Researcher: The site on this target, histidinol-phosphate transaminase from Actinomycetota, mixes tryptophan and leucine side chains with arginines, acids and exposed backbone. How does a small binder cover the greasy parts while giving the polar groups partners to replace water?

The target sequence is: MEARVARIAEERGRVAAALRDLPVDSWPSDANFILFRPRDRAADEVWGALLTHSVLIRNCADWDGLRGCLRVTIGTAEENDRFLHALKESL

The starting minibinder, of 86 residues, is: GLIILRVSEPKAPVSEEEVQNDVKRLVKFLVKRRGKSYKYVKAIYDPYSDTHTVSIEVPEELVKEIKEIVMAYLRRNYGEVELLLN

Modeller: All the structures and binding effects here are computed, and only experiments could confirm them. At the start, the binder's first helix pairs E18 with target R58 and R71, D22 with R58, and R25 with D44 and D62, while its L26 and F29 cover target W47 and L51. On the second helix, Y73, R76, N77 and Y78 face target L56, R58 and T73.

Researcher: The first variant of the binder is F29N+R76F. F29 lies against target W47, G48 and L51, and R76 hydrogen-bonds to the backbone of target T73. What happens?

Modeller: The modelled interface deteriorates sharply, and no reliable bound arrangement emerges. Losing a hydrophobic cover and losing a hydrogen-bond donor could both matter, but this pair cannot separate them. The start remains the running best.

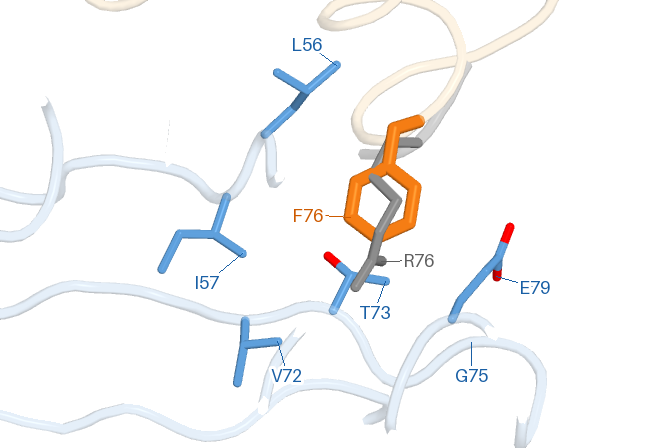
R76F near target L56, T73 and E79, with the old side chain gray, the new one orange and target residues blue. The close-ups each come from a single predicted structure, whose polar contacts are dashed; the text goes by what most predictions agree on, which may be fewer bonds.

Researcher: What about Y73F, where the binder's tyrosine rests on target L56 and R58?

Modeller: It is predicted to boost binding and becomes the running best. Phenylalanine touches the same residues, so the contacts alone don't explain the gain. Perhaps the ring does the useful work, and the hydroxyl is costly to withdraw from water.

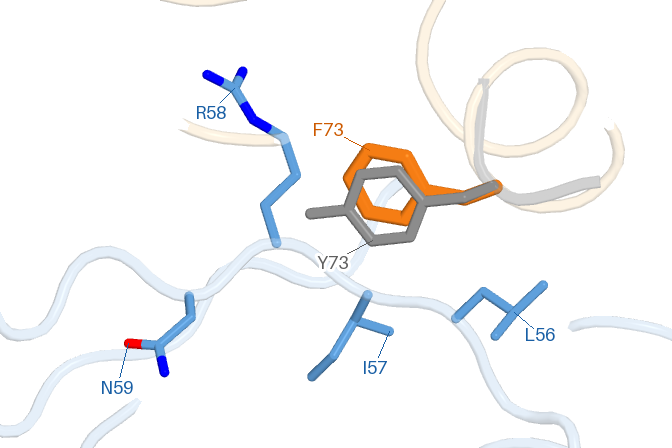
Y73F beside target L56 and R58.

Researcher: Binder N77 hydrogen-bonds to target T73 and the backbone of L56, and leans on R58. How does N77V fare?

Modeller: That is expected to hurt, so asparagine stays. Valine still meets R58, but its side chain cannot form hydrogen bonds, which probably leaves polar target groups without a partner.

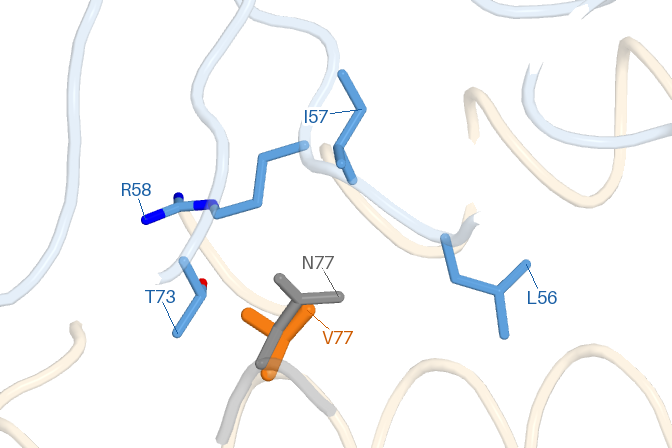
N77V with target L56, R58 and T73.

Researcher: And S15T, at a binder loop position with no persistent target contact?

Modeller: It is predicted to be tolerated, with essentially no change. Threonine makes no lasting contact either, so its extra methyl presumably has nothing to act on. The running best keeps serine.

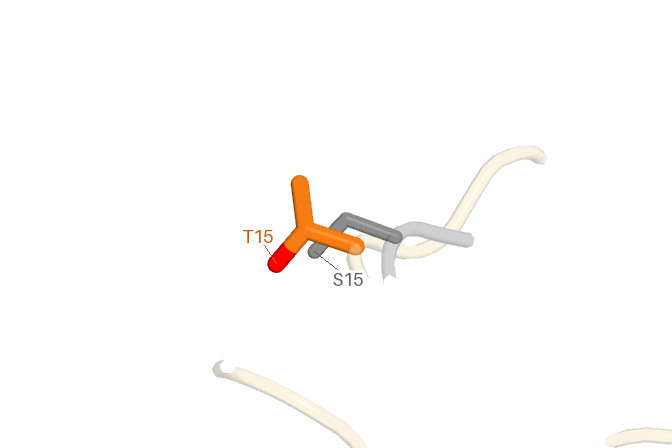
S15T in a binder loop, with no target residue close enough to draw.

Researcher: In the running best, R76 bonds to the target's T73 backbone and also lies against E79. What does R76Y do?

Modeller: Predicted binding stays about level, and arginine is retained. Tyrosine preserves the backbone hydrogen bond and spreads over target L56, I57, T73 and E79. That suggests a positive charge is dispensable here, and that broader contact need not bring a gain.

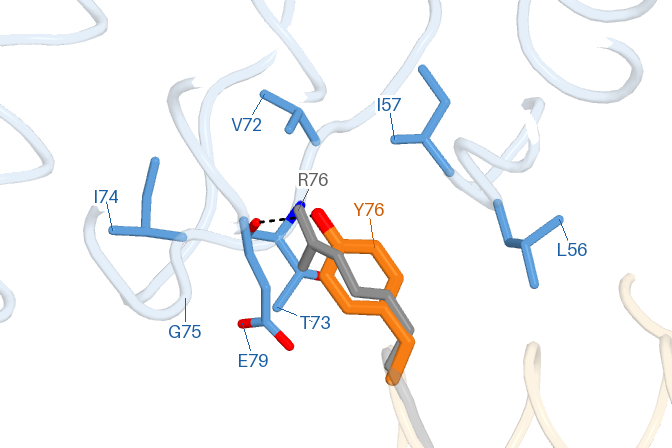
R76Y among target L56, I57, T73 and E79.

Researcher: On the first helix, D22 sits against target R58 and forms a salt bridge with it. What follows from D22V?

Modeller: The mutation is predicted to be severely damaging and is dropped. The binder can no longer be placed with confidence. Valine cannot offset the arginine's charge, so the missing salt bridge is the likely cause.

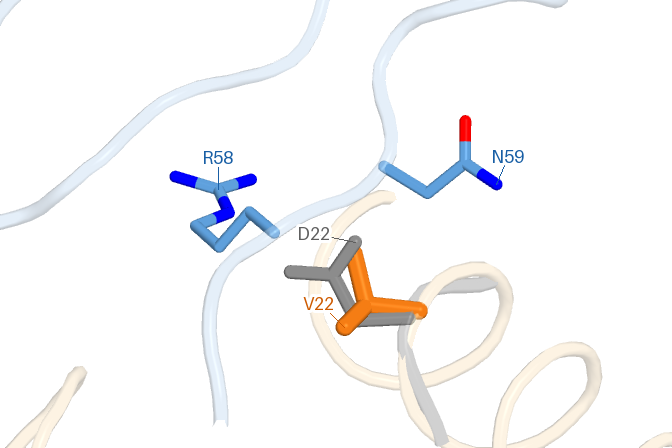
D22V, overlaid on the earlier design's pose, near target R58 and N59.

Researcher: Binder R25 touches target W47 and N59, hydrogen-bonds to the N59 backbone and pairs with the charge of D62. How does R25W compare?

Modeller: The modelled interaction gets weaker, so R25 stays. Tryptophan contacts D62 and hydrogen-bonds to it, but gives up the salt bridge and the contacts with W47 and N59. A rigid, neutral ring apparently cannot serve all the partners that a flexible, charged arginine reaches.

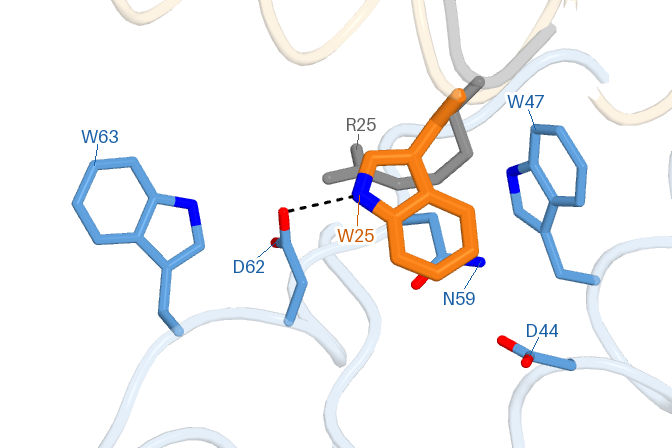
R25W with target W47, N59 and D62.

Researcher: What about Y78I? This second-helix tyrosine both lies against target R58 and hydrogen-bonds to it.

Modeller: The modelled interface improves, and Y78I joins Y73F in the running best. Isoleucine keeps the contact with R58 without the hydrogen bond. The contacts give no clear reason for the gain, though a smaller hydrophobic side chain may fit more easily beside that arginine.

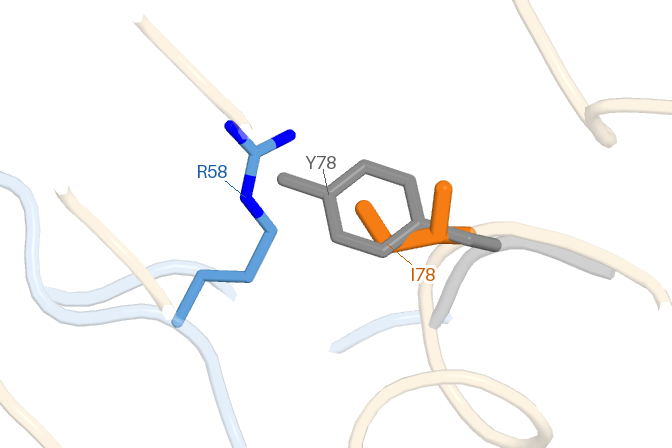
Y78I next to target R58.

Researcher: Binder E18 now has a salt bridge to target R58 and rests on W63. What is the effect of E18V?

Modeller: It is expected to hurt badly and is not kept. Valine only grazes R58, and binder I78 loses its contact with that residue too. The glutamate may therefore both balance the arginine's charge and help hold it where the second helix can reach it.

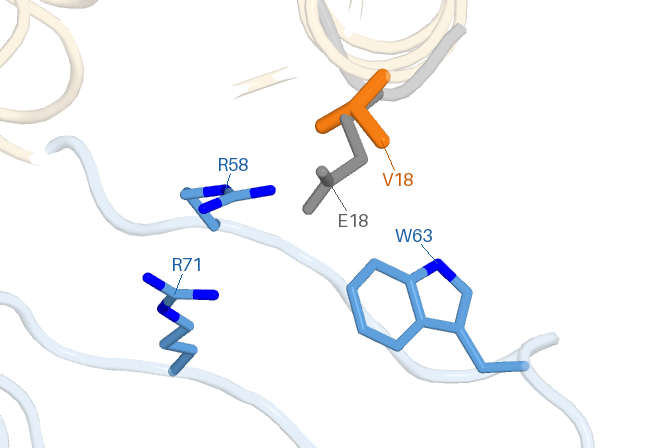
E18V near target R58, W63 and R71.

Researcher: Take A72S+R76L. Binder A72 just brushes target L56, while R76 contacts T73 and E79 and makes its backbone hydrogen bond.

Modeller: Together they are predicted to diminish binding, and neither is carried forward. Serine stays at the fringe of L56, while leucine settles on L56 and loses the hold on T73 and E79. The missing hydrogen bond is a plausible cause, although a contribution from A72S cannot be excluded.

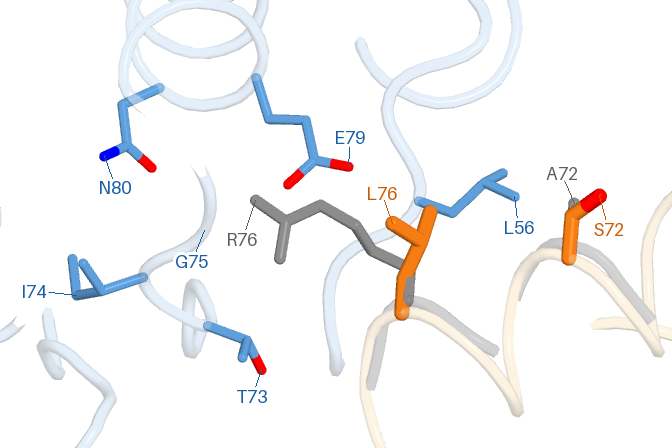
A72S+R76L with target L56, T73 and E79.

Researcher: And R76K alone, starting from those same contacts with target T73 and E79?

Modeller: Lysine is predicted to be tolerated but no better, so the running best is unchanged. It touches T73, keeps the backbone hydrogen bond and forms a salt bridge with E79. As with tyrosine, a long side chain ending in a donor seems sufficient.

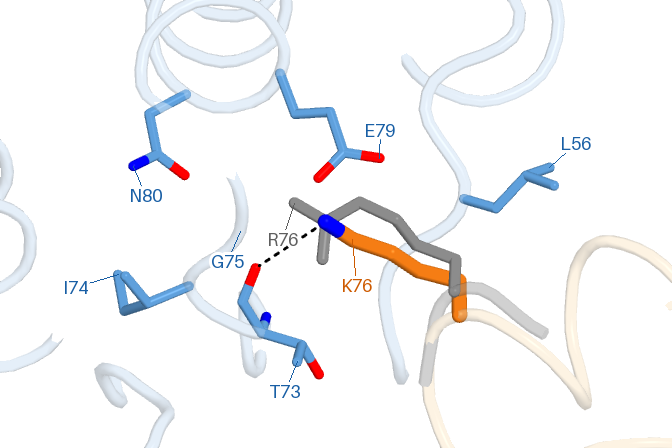
R76K beside target T73 and E79.

Researcher: K11M+A12E changes a binder loop, where K11 skims target N32 and A12 has no regular partner. What comes of it?

Modeller: The pair is predicted to be advantageous, and both mutations enter the running best. E12 forms salt bridges with target R58 and R71, while M11 only brushes N32 and T73. Binder E18 also loses its contact with target W63. The new charge pairing is an appealing explanation, but neither mutation appears alone, so the credit belongs to the pair.

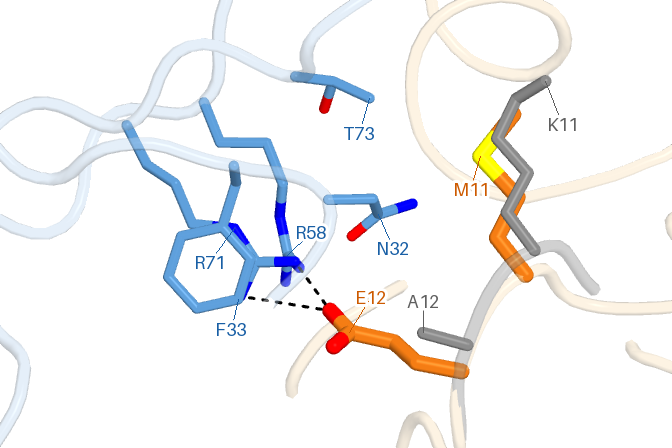
K11M+A12E near target N32, R58, R71 and T73.

Researcher: Binder R25 still engages target W47, N59 and D62. What happens with R25P?

Modeller: The modelled interface deteriorates, and arginine is kept. Proline makes only a glancing contact with W47. As with tryptophan, losing the salt bridge and the bond to the N59 backbone probably matters, and proline may also strain the helix.

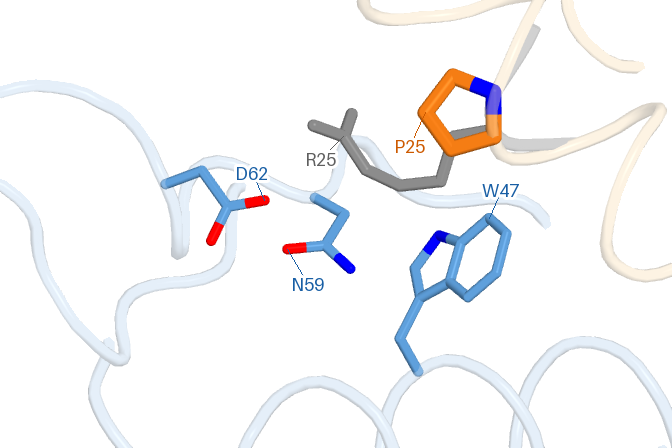
R25P with target W47, N59 and D62.

Researcher: How about R76S, replacing the arginine that reaches target E79 and the T73 backbone?

Modeller: The modelled interaction gets much weaker, so the variant is set aside. Serine scarcely reaches target L56 and T73. Its hydroxyl can donate a hydrogen bond, but it seems too short to span the gap that arginine, lysine and tyrosine cross.

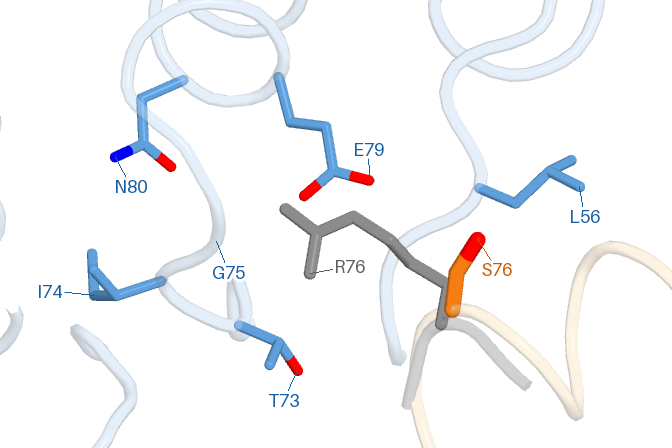
R76S near target L56, T73 and E79.

Researcher: R33, on the binder's first helix, makes marginal contact with target L51 and T52. What does R33L give?

Modeller: Binding is expected to be about the same, and R33 stays. Leucine finds no consistent partner, suggesting that this position is too peripheral for added hydrophobicity to pay.

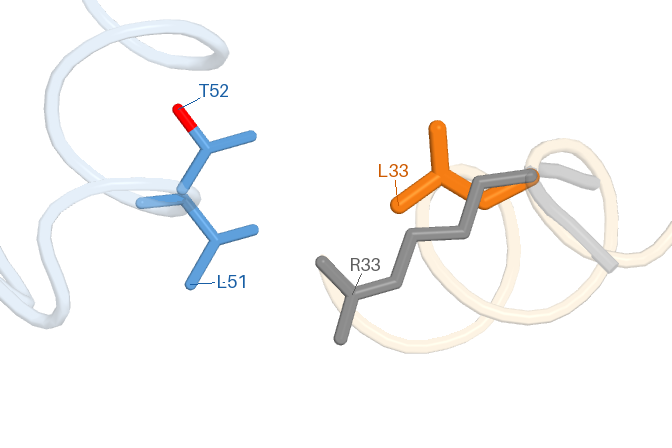
R33L beside target L51 and T52.

Researcher: Consider R25Y+N77K. Binder R25 holds target W47, N59 and D62, while N77 touches R58 and hydrogen-bonds to T73 and the L56 backbone.

Modeller: That combination is predicted to be highly damaging and is discarded. There is no dependable pose from which to read new contacts. Other substitutions at each position are also unfavorable, so disrupted polar contacts on both helices may contribute, in unknown shares.

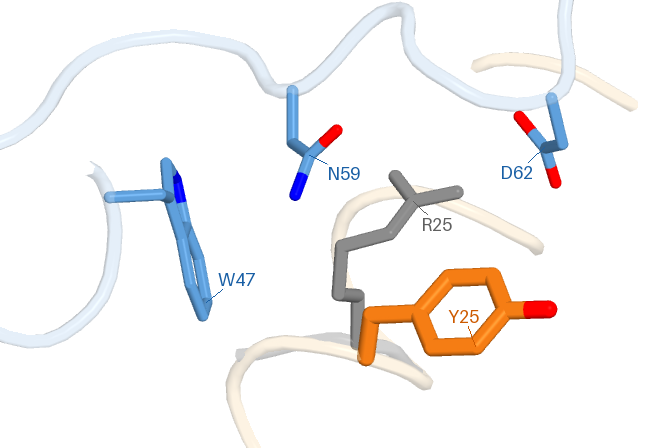
R25Y, overlaid on the earlier design's pose, near target W47, N59 and D62.

Researcher: Which design comes out best overall?

Modeller: The one carrying K11M+A12E+Y73F+Y78I. It is predicted to be far better than the start, and its interface is modelled with confidence.

Its sequence is: GLIILRVSEPMEPVSEEEVQNDVKRLVKFLVKRRGKSYKYVKAIYDPYSDTHTVSIEVPEELVKEIKEIVMAFLRRNIGEVELLLN

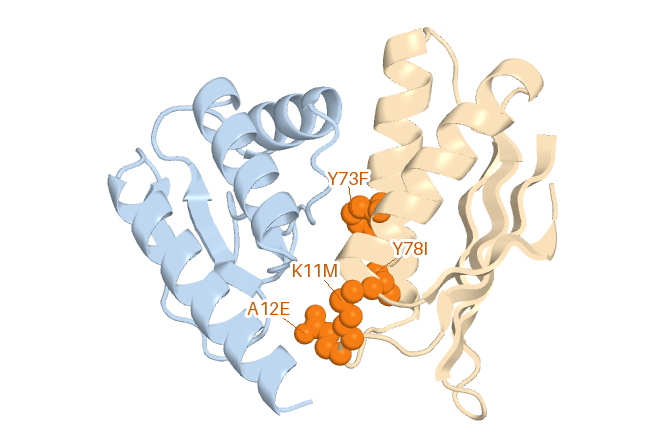
The whole final complex, with the target pale blue, the binder pale orange and the side chains of K11M, A12E, Y73F and Y78I as orange spheres.

Researcher: So what does this target want from a binder?

Modeller: The predictions favor surrounding target R58 with both negative charge and nonpolar packing. Binder E18 and D22 supply the acids, joined by E12, which comes with M11 and also reaches target R71. For the packing, phenylalanine at binder position 73 and isoleucine at 78 are preferred to tyrosine. Binder L26 and F29 cover the target's W47 and L51 patch, although neither is varied alone.

They also favor hydrogen bonds to the target's backbone. That means arginine at binder position 25, reaching N59 while pairing with D62, and asparagine at 77, reaching L56. Position 76 calls for a long donor that can reach target T73, with arginine, lysine and tyrosine about equal. Avoid valine in place of binder E18, D22 or N77, a short side chain like serine at 76, and tryptophan or proline at 25. Little is expected from positions 15 and 33, where the binder hardly meets the target.